# Side-chain chemistry at a nanobody interface with a Sinorhizobium NUDIX hydrolase

The site on this Sinorhizobium NUDIX hydrolase posed a problem of mixed chemistry. A helix presented a tryptophan among an arginine and several glutamates, and the adjoining strands and loops interspersed hydrophobic residues with more acidic ones. A binder had to cover the nonpolar surface while accommodating the charges around it. All structures and outcomes below were computed, and remain plausible predictions without experimental confirmation.

Target sequence: MWGFYNRFYGKVVSLITVRPSYLARLAPHASSLMKGGAAQQIGAICYRTNEMGAVEVLLITTRDSGRWTIPKGWPIENLKPHQAAEREAWEEAGVAGKAKKRALGYFTYLKTLGDGQTTPSVVEVFSLKGDELHLEFPERGEREVAWLSPVEAARRVQEPELKGLLMRMLKEPLR

Starting nanobody (VHH) sequence: EVQLVESGGGLVQAGGSLRLSCVASGIDFDNYYIAWYRQPPGNERDWVATISGGRIYYADSVKGRFTVSRDNAKNTLYLQMNSLEPEDTATYYCWDLYSRIWGQGTLVTVSS

Folding the sequences together gives this model.
Amino acid sequence: MWGFYNRFYGKVVSLITVRPSYLARLAPHASSLMKGGAAQQIGAICYRTNEMGAVEVLLITTRDSGRWTIPKGWPIENLKPHQAAEREAWEEAGVAGKAKKRALGYFTYLKTLGDGQTTPSVVEVFSLKGDELHLEFPERGEREVAWLSPVEAARRVQEPELKGLLMRMLKEPLR
Amino acid sequence: EVQLVESGGGLVQAGGSLRLSCVASGIDFDNYYIAWYRQPPGNERDWVATISGGRIYYADSVKGRFTVSRDNAKNTLYLQMNSLEPEDTATYYCWDLYSRIWGQGTLVTVSS
């Protein structure tokens, strides 16, 4: 079985404006972040317009802790990051759609590894217009899935940077 | 422009085998993501298998019986279906994730 390819576009997001509790959670990992040792992932903010004309965004739960987040995963060898985002959205949530090639932004979270240790993970995030919902898809039934207003989605996630990215969907879904 | 054309469907007895082909044009065979789906009569489309780069996934209902492979020289993906059961009766489609294009489908009928 070939594993996930750990290389991506090589940039670690600067953590210039974060709440003190967020910084306190990251402080033990500062050396790893400075050396480029953070885990590197790709994520998708899937959006749609509901019948009332309002923007909705997609959240899913993590399989281990049930925490609300966006579809995300490891970079894929020889695959452009926005296409990796499209793959994660479909595999994890059954959403097929087109992601913009330019990243919307980044967020950092503490990822629990298989051995129980935690490491910071930097997630490169792409906005993805959810053109199709597939009822059958690889991870169907493994996660809770919710379409929410950007405000409610921001309330459910823990990461301040991710809250900010979700809130931007109120202003920029058509960019 | 992406085009997907399935073929190889037909009538087969239970326990038999068929190989379906999906001839694809307009896709990057180095970085594609193709799924096989099937639609039983009167039902929703069900996911069957996915092939992408060096990774292949199968739905639990077909594991061990179906195999996906590719021939890059012919721009063709194959679905080898063995130990067919009447429940495998469906129209089989290939679908490209990145373009969101569906093929026209090929009918497989498994008789008891």

Residues were numbered sequentially along each chain, without an antibody numbering scheme. In the starting model, binder residues Y33, Y37, W47, W95 and L97 surrounded target W90. Binder Y33 also hydrogen-bonded to target E91, and binder R100 formed a salt bridge with target D131. Each variant was compared with its parent, the best design up to that point.

## 1. Y57T/L97Y

The double substitution Y57T/L97Y was predicted to impair binding severely. In the parent, Y57 of CDR2 only grazed target E91, whereas L97 of CDR3 lay against target R87 and W90. The variant could not be placed reliably on the target. A bulky tyrosine may have crowded the space that leucine filled, but the effects of the two substitutions could not be separated.

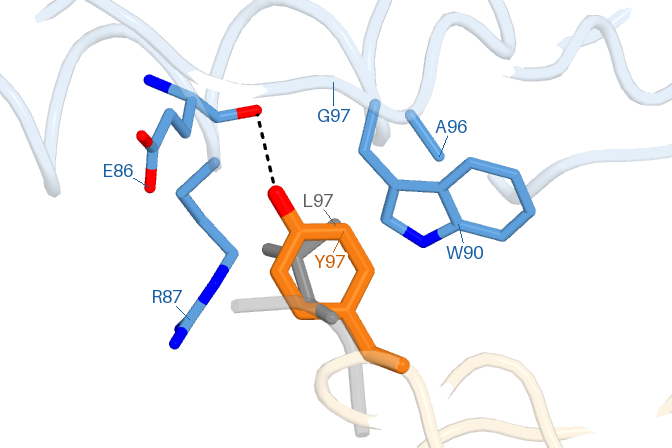
Binder L97Y near target E86, R87 and W90, with the old side chain in gray, the new one in orange and target residues in blue. Dashes in these pictures mark polar contacts in a single prediction; a bond that most other predictions lack is treated as absent in the text.

## 2. N31D

N31D, in CDR1, lowered predicted affinity. The parent's asparagine touched target N78 and L79 and hydrogen-bonded to the backbone of N78; the variant had no dependable pose. Aspartate has nearly the same shape but lacks a side-chain hydrogen-bond donor, and its charge may have been unwelcome near target E77.

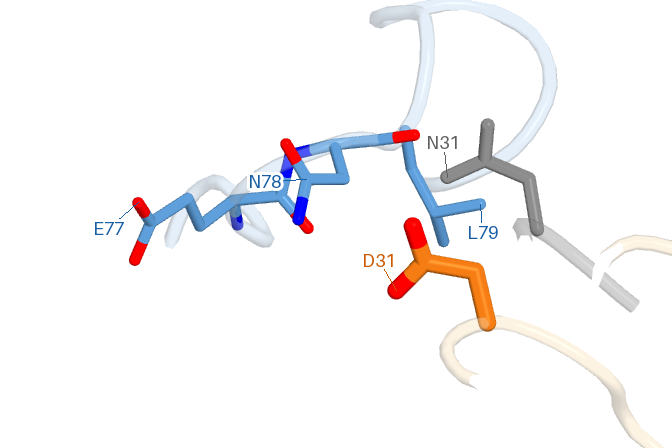
Binder N31D beside target E77, N78 and L79.

## 3. W95H

With W95H in CDR3, the modelled interaction became much weaker. The binder's indole had spanned target W90, A96 and H134, and no trustworthy complex emerged without it. The smaller, more polar imidazole probably could not cover the same surface.

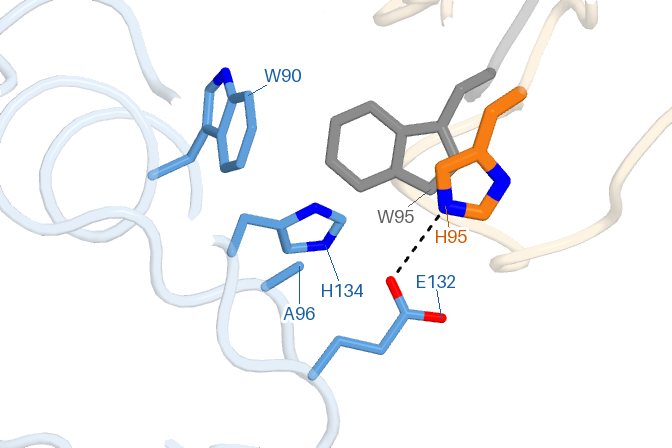
Binder W95H with target W90, A96 and H134.

## 4. L97I

L97I produced a far poorer predicted binder, whose position on the target was uncertain. Isoleucine matches leucine in size and hydrophobicity but branches closer to the backbone. Together with the earlier tyrosine variant, this suggested that the space beside target R87 and W90 selected for leucine's shape. The starting design remained the parent.

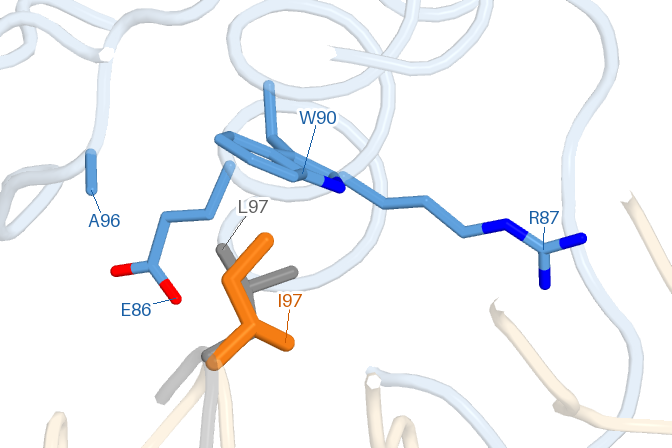
Binder L97I among target E86, R87, W90 and A96.

## 5. G53T

G53T, in CDR2, was predicted to improve binding greatly. The glycine had made no persistent contact, whereas the threonine hydrogen-bonded to target R87 through its backbone. CDR1 changed partners too: binder N31 exchanged its bond to the target N78 backbone for bonds to target Q83 and R87, and the backbone of binder Y32 also engaged R87.

Because the new bond at position 53 involved the main chain, threonine may have acted by restricting a flexible loop to a shape that suited the arginine. G53T was carried forward.

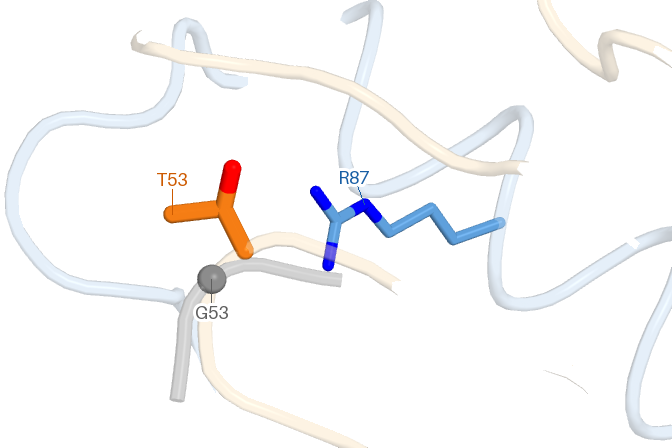
Binder G53T next to target R87.

## 6. Y98F

Y98F, in CDR3, was predicted to be neutral. Tyrosine had contacted target Q83 and hydrogen-bonded to R87; phenylalanine lay against target L79, Q83, E86 and R87. Binder N31 returned to target N78, giving up its bonds to Q83 and R87, and binder Y32 also released R87. Broader contact by the ring may have offset these polar losses. The parent kept its tyrosine.

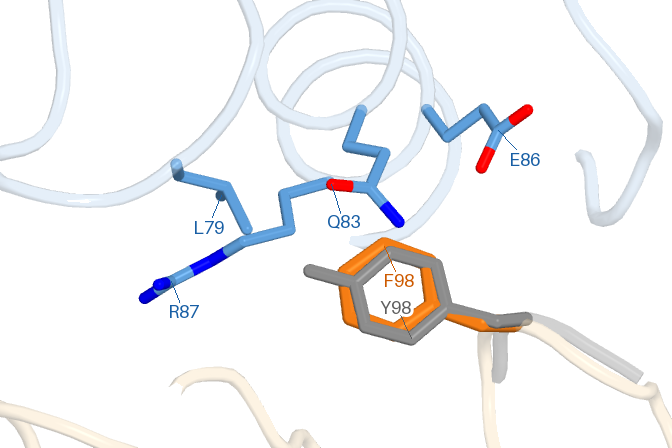
Binder Y98F with target L79, Q83, E86 and R87.

## 7. R55Y

Predicted affinity fell sharply with R55Y in CDR2. The arginine had been only loosely in touch with target I76, E88 and E91. Tyrosine settled against target R87, while binder N31 and Y32 lost their hydrogen bonds to that residue and N31 shifted from target Q83 to N78. Y98F had tolerated a similar rearrangement, so the loss of positive charge near the target's glutamates may have mattered more.

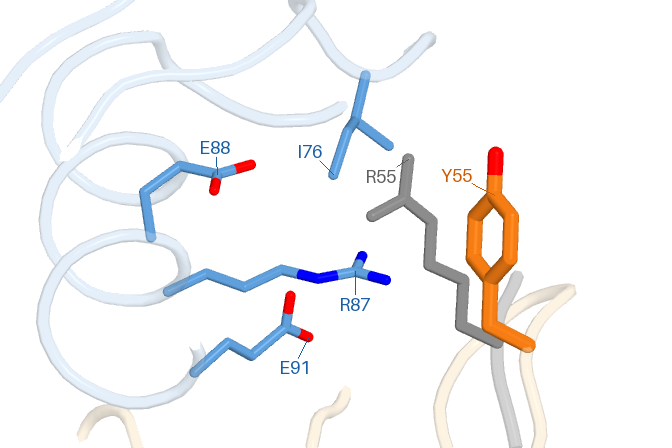
Binder R55Y near target I76, R87, E88 and E91.

## 8. N31L

N31L weakened the modelled interaction. Leucine made contact with target N78 and L79 but could not reproduce asparagine's hydrogen bonds to Q83 and R87. Binder Y32, T53 and Y98 lost their bonds to target R87 as well, although binder L97 reached target E86. Both replacements tried at position 31 were consistent with a preference for a neutral, polar side chain able to donate hydrogen bonds.

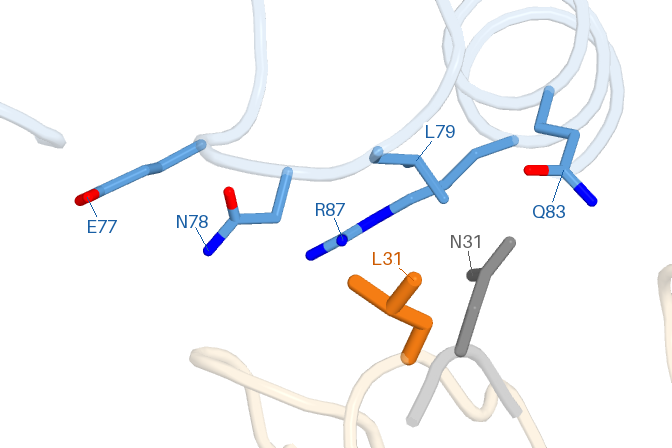
Binder N31L with target N78, L79, Q83 and R87.

## 9. Y32K

The CDR1 substitution Y32K was predicted to be deleterious. Tyrosine had bonded to target R87 through its backbone, and lysine made no lasting target contact. Binder N31 lost its bonds to target Q83 and R87, and binder Y37 no longer rested on target H134. Binder S52 gained a bond to R87 and binder Y57 met target P138, evidently without compensating. The aromatic ring may have supported the conformation of CDR1.

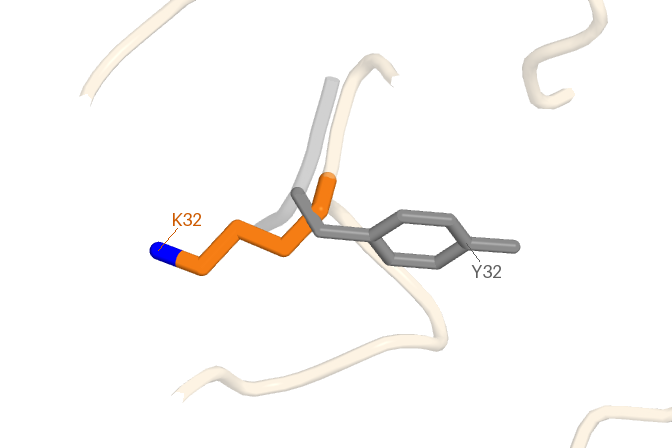
Binder Y32K, with no target residue close enough to be drawn.

## 10. S52D

S52D, in CDR2, gave a poorer predicted binder. Serine had only brushed target R87, and aspartate formed a salt bridge with it. However, the arginine lost its hydrogen bonds to binder N31 and to the backbones of binder Y32 and T53. The carboxylate apparently competed for a guanidinium group that was already well supplied with partners, and the ion pair did not repay the cost.

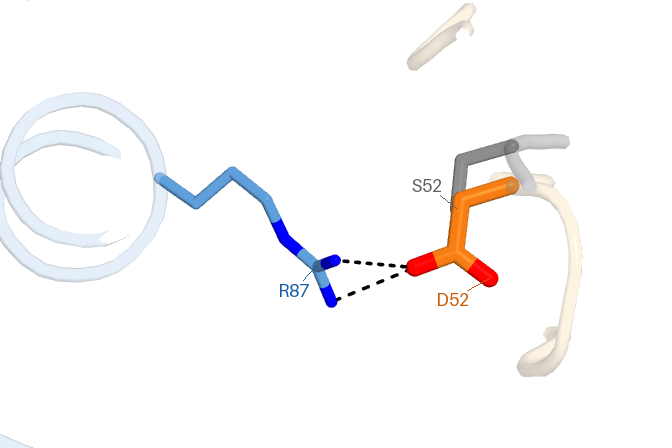
Binder S52D beside target R87.

## 11. Y32P

Y32P was predicted to be strongly deleterious. Proline had no stable target contact, so the backbone bond from this position to target R87 disappeared, along with those from binder N31 to target Q83 and R87 and from binder T53 to R87. Binder Y98 picked up target L79. Besides removing the aromatic group, proline constrains the main chain, which may have distorted CDR1 more than lysine did.

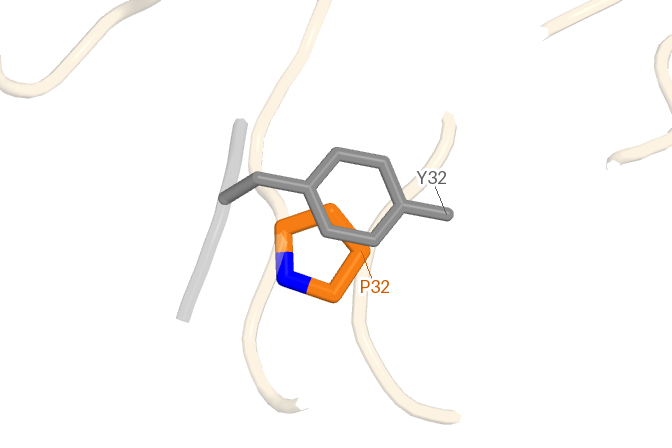
Binder Y32P, with no target residue within drawing range.

## 12. G54P/Y57K

Together, G54P and Y57K in CDR2 raised predicted affinity. Binder Y57 had rested against target E91, and the lysine formed salt bridges with target E91 and E139. At position 54, glycine had made no consistent contact, and proline lightly touched target I76 and R87. Elsewhere, binder L97 gained contact with target E86, and binder N31 lost its bond to target Q83.

Lysine plausibly complemented the acidic patch, and proline may have stiffened the loop, but neither was tested alone. Both were retained in the new parent.

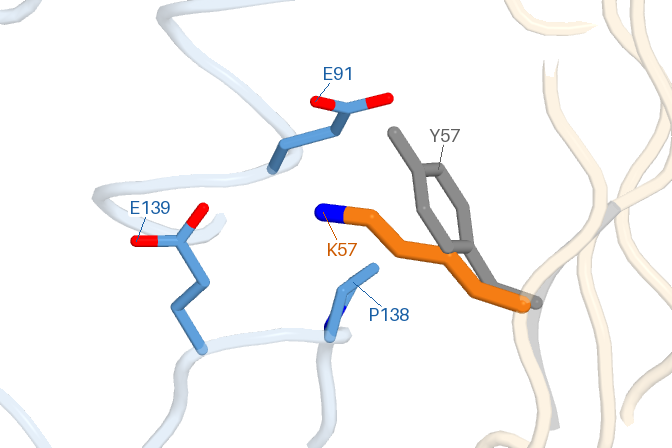
Binder Y57K with target E91, P138 and E139.

## 13. T50A

The modelled interaction grew stronger with T50A in CDR2. Threonine had made marginal contact with target W90 and P138, whereas alanine sat against W90. Removing a hydroxyl group beside the indole probably reduced the cost of excluding water there. T50A joined the parent.

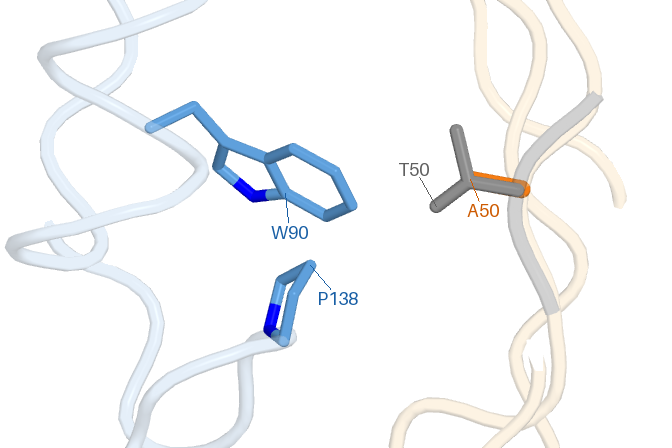
Binder T50A near target W90 and P138.

## 14. Y32R

Y32R was predicted to impair binding substantially. In this parent, the tyrosine had only slight contact with target R87, and arginine kept no steady contact at all. Binder N31, Y37 and E44 lost contact with target L79, H134 and L135, respectively. Binder Y98 reached target E86, but binder R55 moved close to the like-charged target R87. These dispersed changes, like the results with lysine and proline, suggested an indirect structural role for Y32.

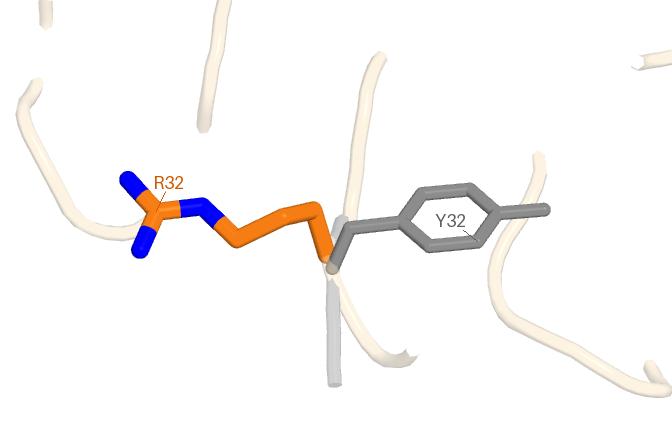
Binder Y32R, with no target residue near enough to be shown.

## 15. A50I

A50I left predicted affinity essentially unchanged. Isoleucine, like alanine, lay against target W90. Binder D46 replaced binder W47 in contacting target E136, binder A35 drew away from W90, and binder K57 lost its salt bridge with target E91. Since the larger residue was tolerated, threonine's disadvantage at this position was more likely its polarity than its size. Alanine was kept.

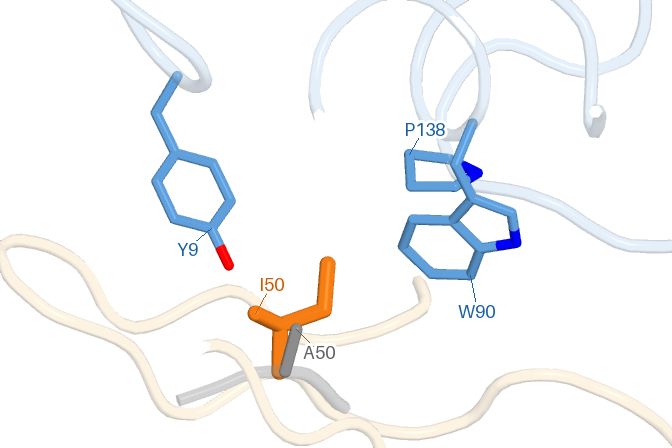
Binder A50I near target Y9, W90 and P138, with the old binder superimposed on the new pose.

## What the predictions favored

The best design carried T50A/G53T/G54P/Y57K and was a far better predicted binder than the starting nanobody, with a confidently modelled interface.

Final sequence: EVQLVESGGGLVQAGGSLRLSCVASGIDFDNYYIAWYRQPPGNERDWVAAISTPRIKYADSVKGRFTVSRDNAKNTLYLQMNSLEPEDTATYYCWDLYSRIWGQGTLVTVSS

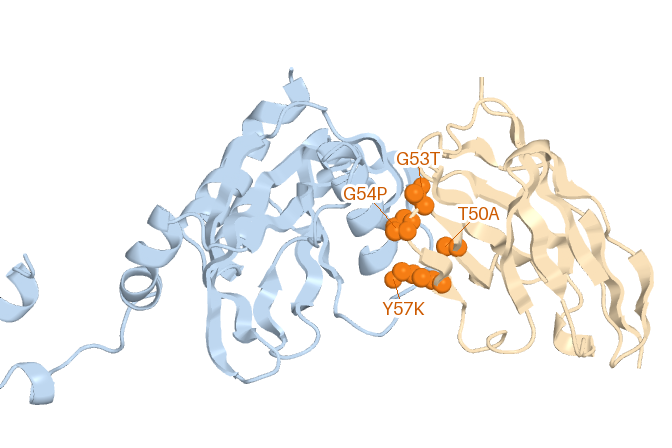
The final complex, with the target in pale blue, the binder in pale orange and side chains that differ from the start as orange spheres.

The predictions favored an aromatic and aliphatic enclosure for target W90, supplied by binder Y33, A35, Y37, W47, A50, W95 and L97. Tryptophan was preferred at position 95, leucine at 97 and a nonpolar residue at 50. Binder Y37, W47 and W102 extended the interface over the target loop from H134 to P138.

Target R87 was best served by neutral hydrogen-bond partners, in the final model binder N31 and Y98, although phenylalanine was tolerated at 98. Threonine was favored over glycine at binder position 53, and tyrosine over every replacement tried at 32, even though neither kept a steady target contact in the final complex. The acidic rim was matched by positive charge, with binder R55 and K57 paired to target E91 and binder R100 to target D131.

The predictions argued against adding a carboxylate at binder position 31 or 52, placing leucine at 31, exchanging the arginine at 55 for tyrosine, introducing a basic residue or proline at 32, and shrinking or reshaping the side chains at 95 and 97.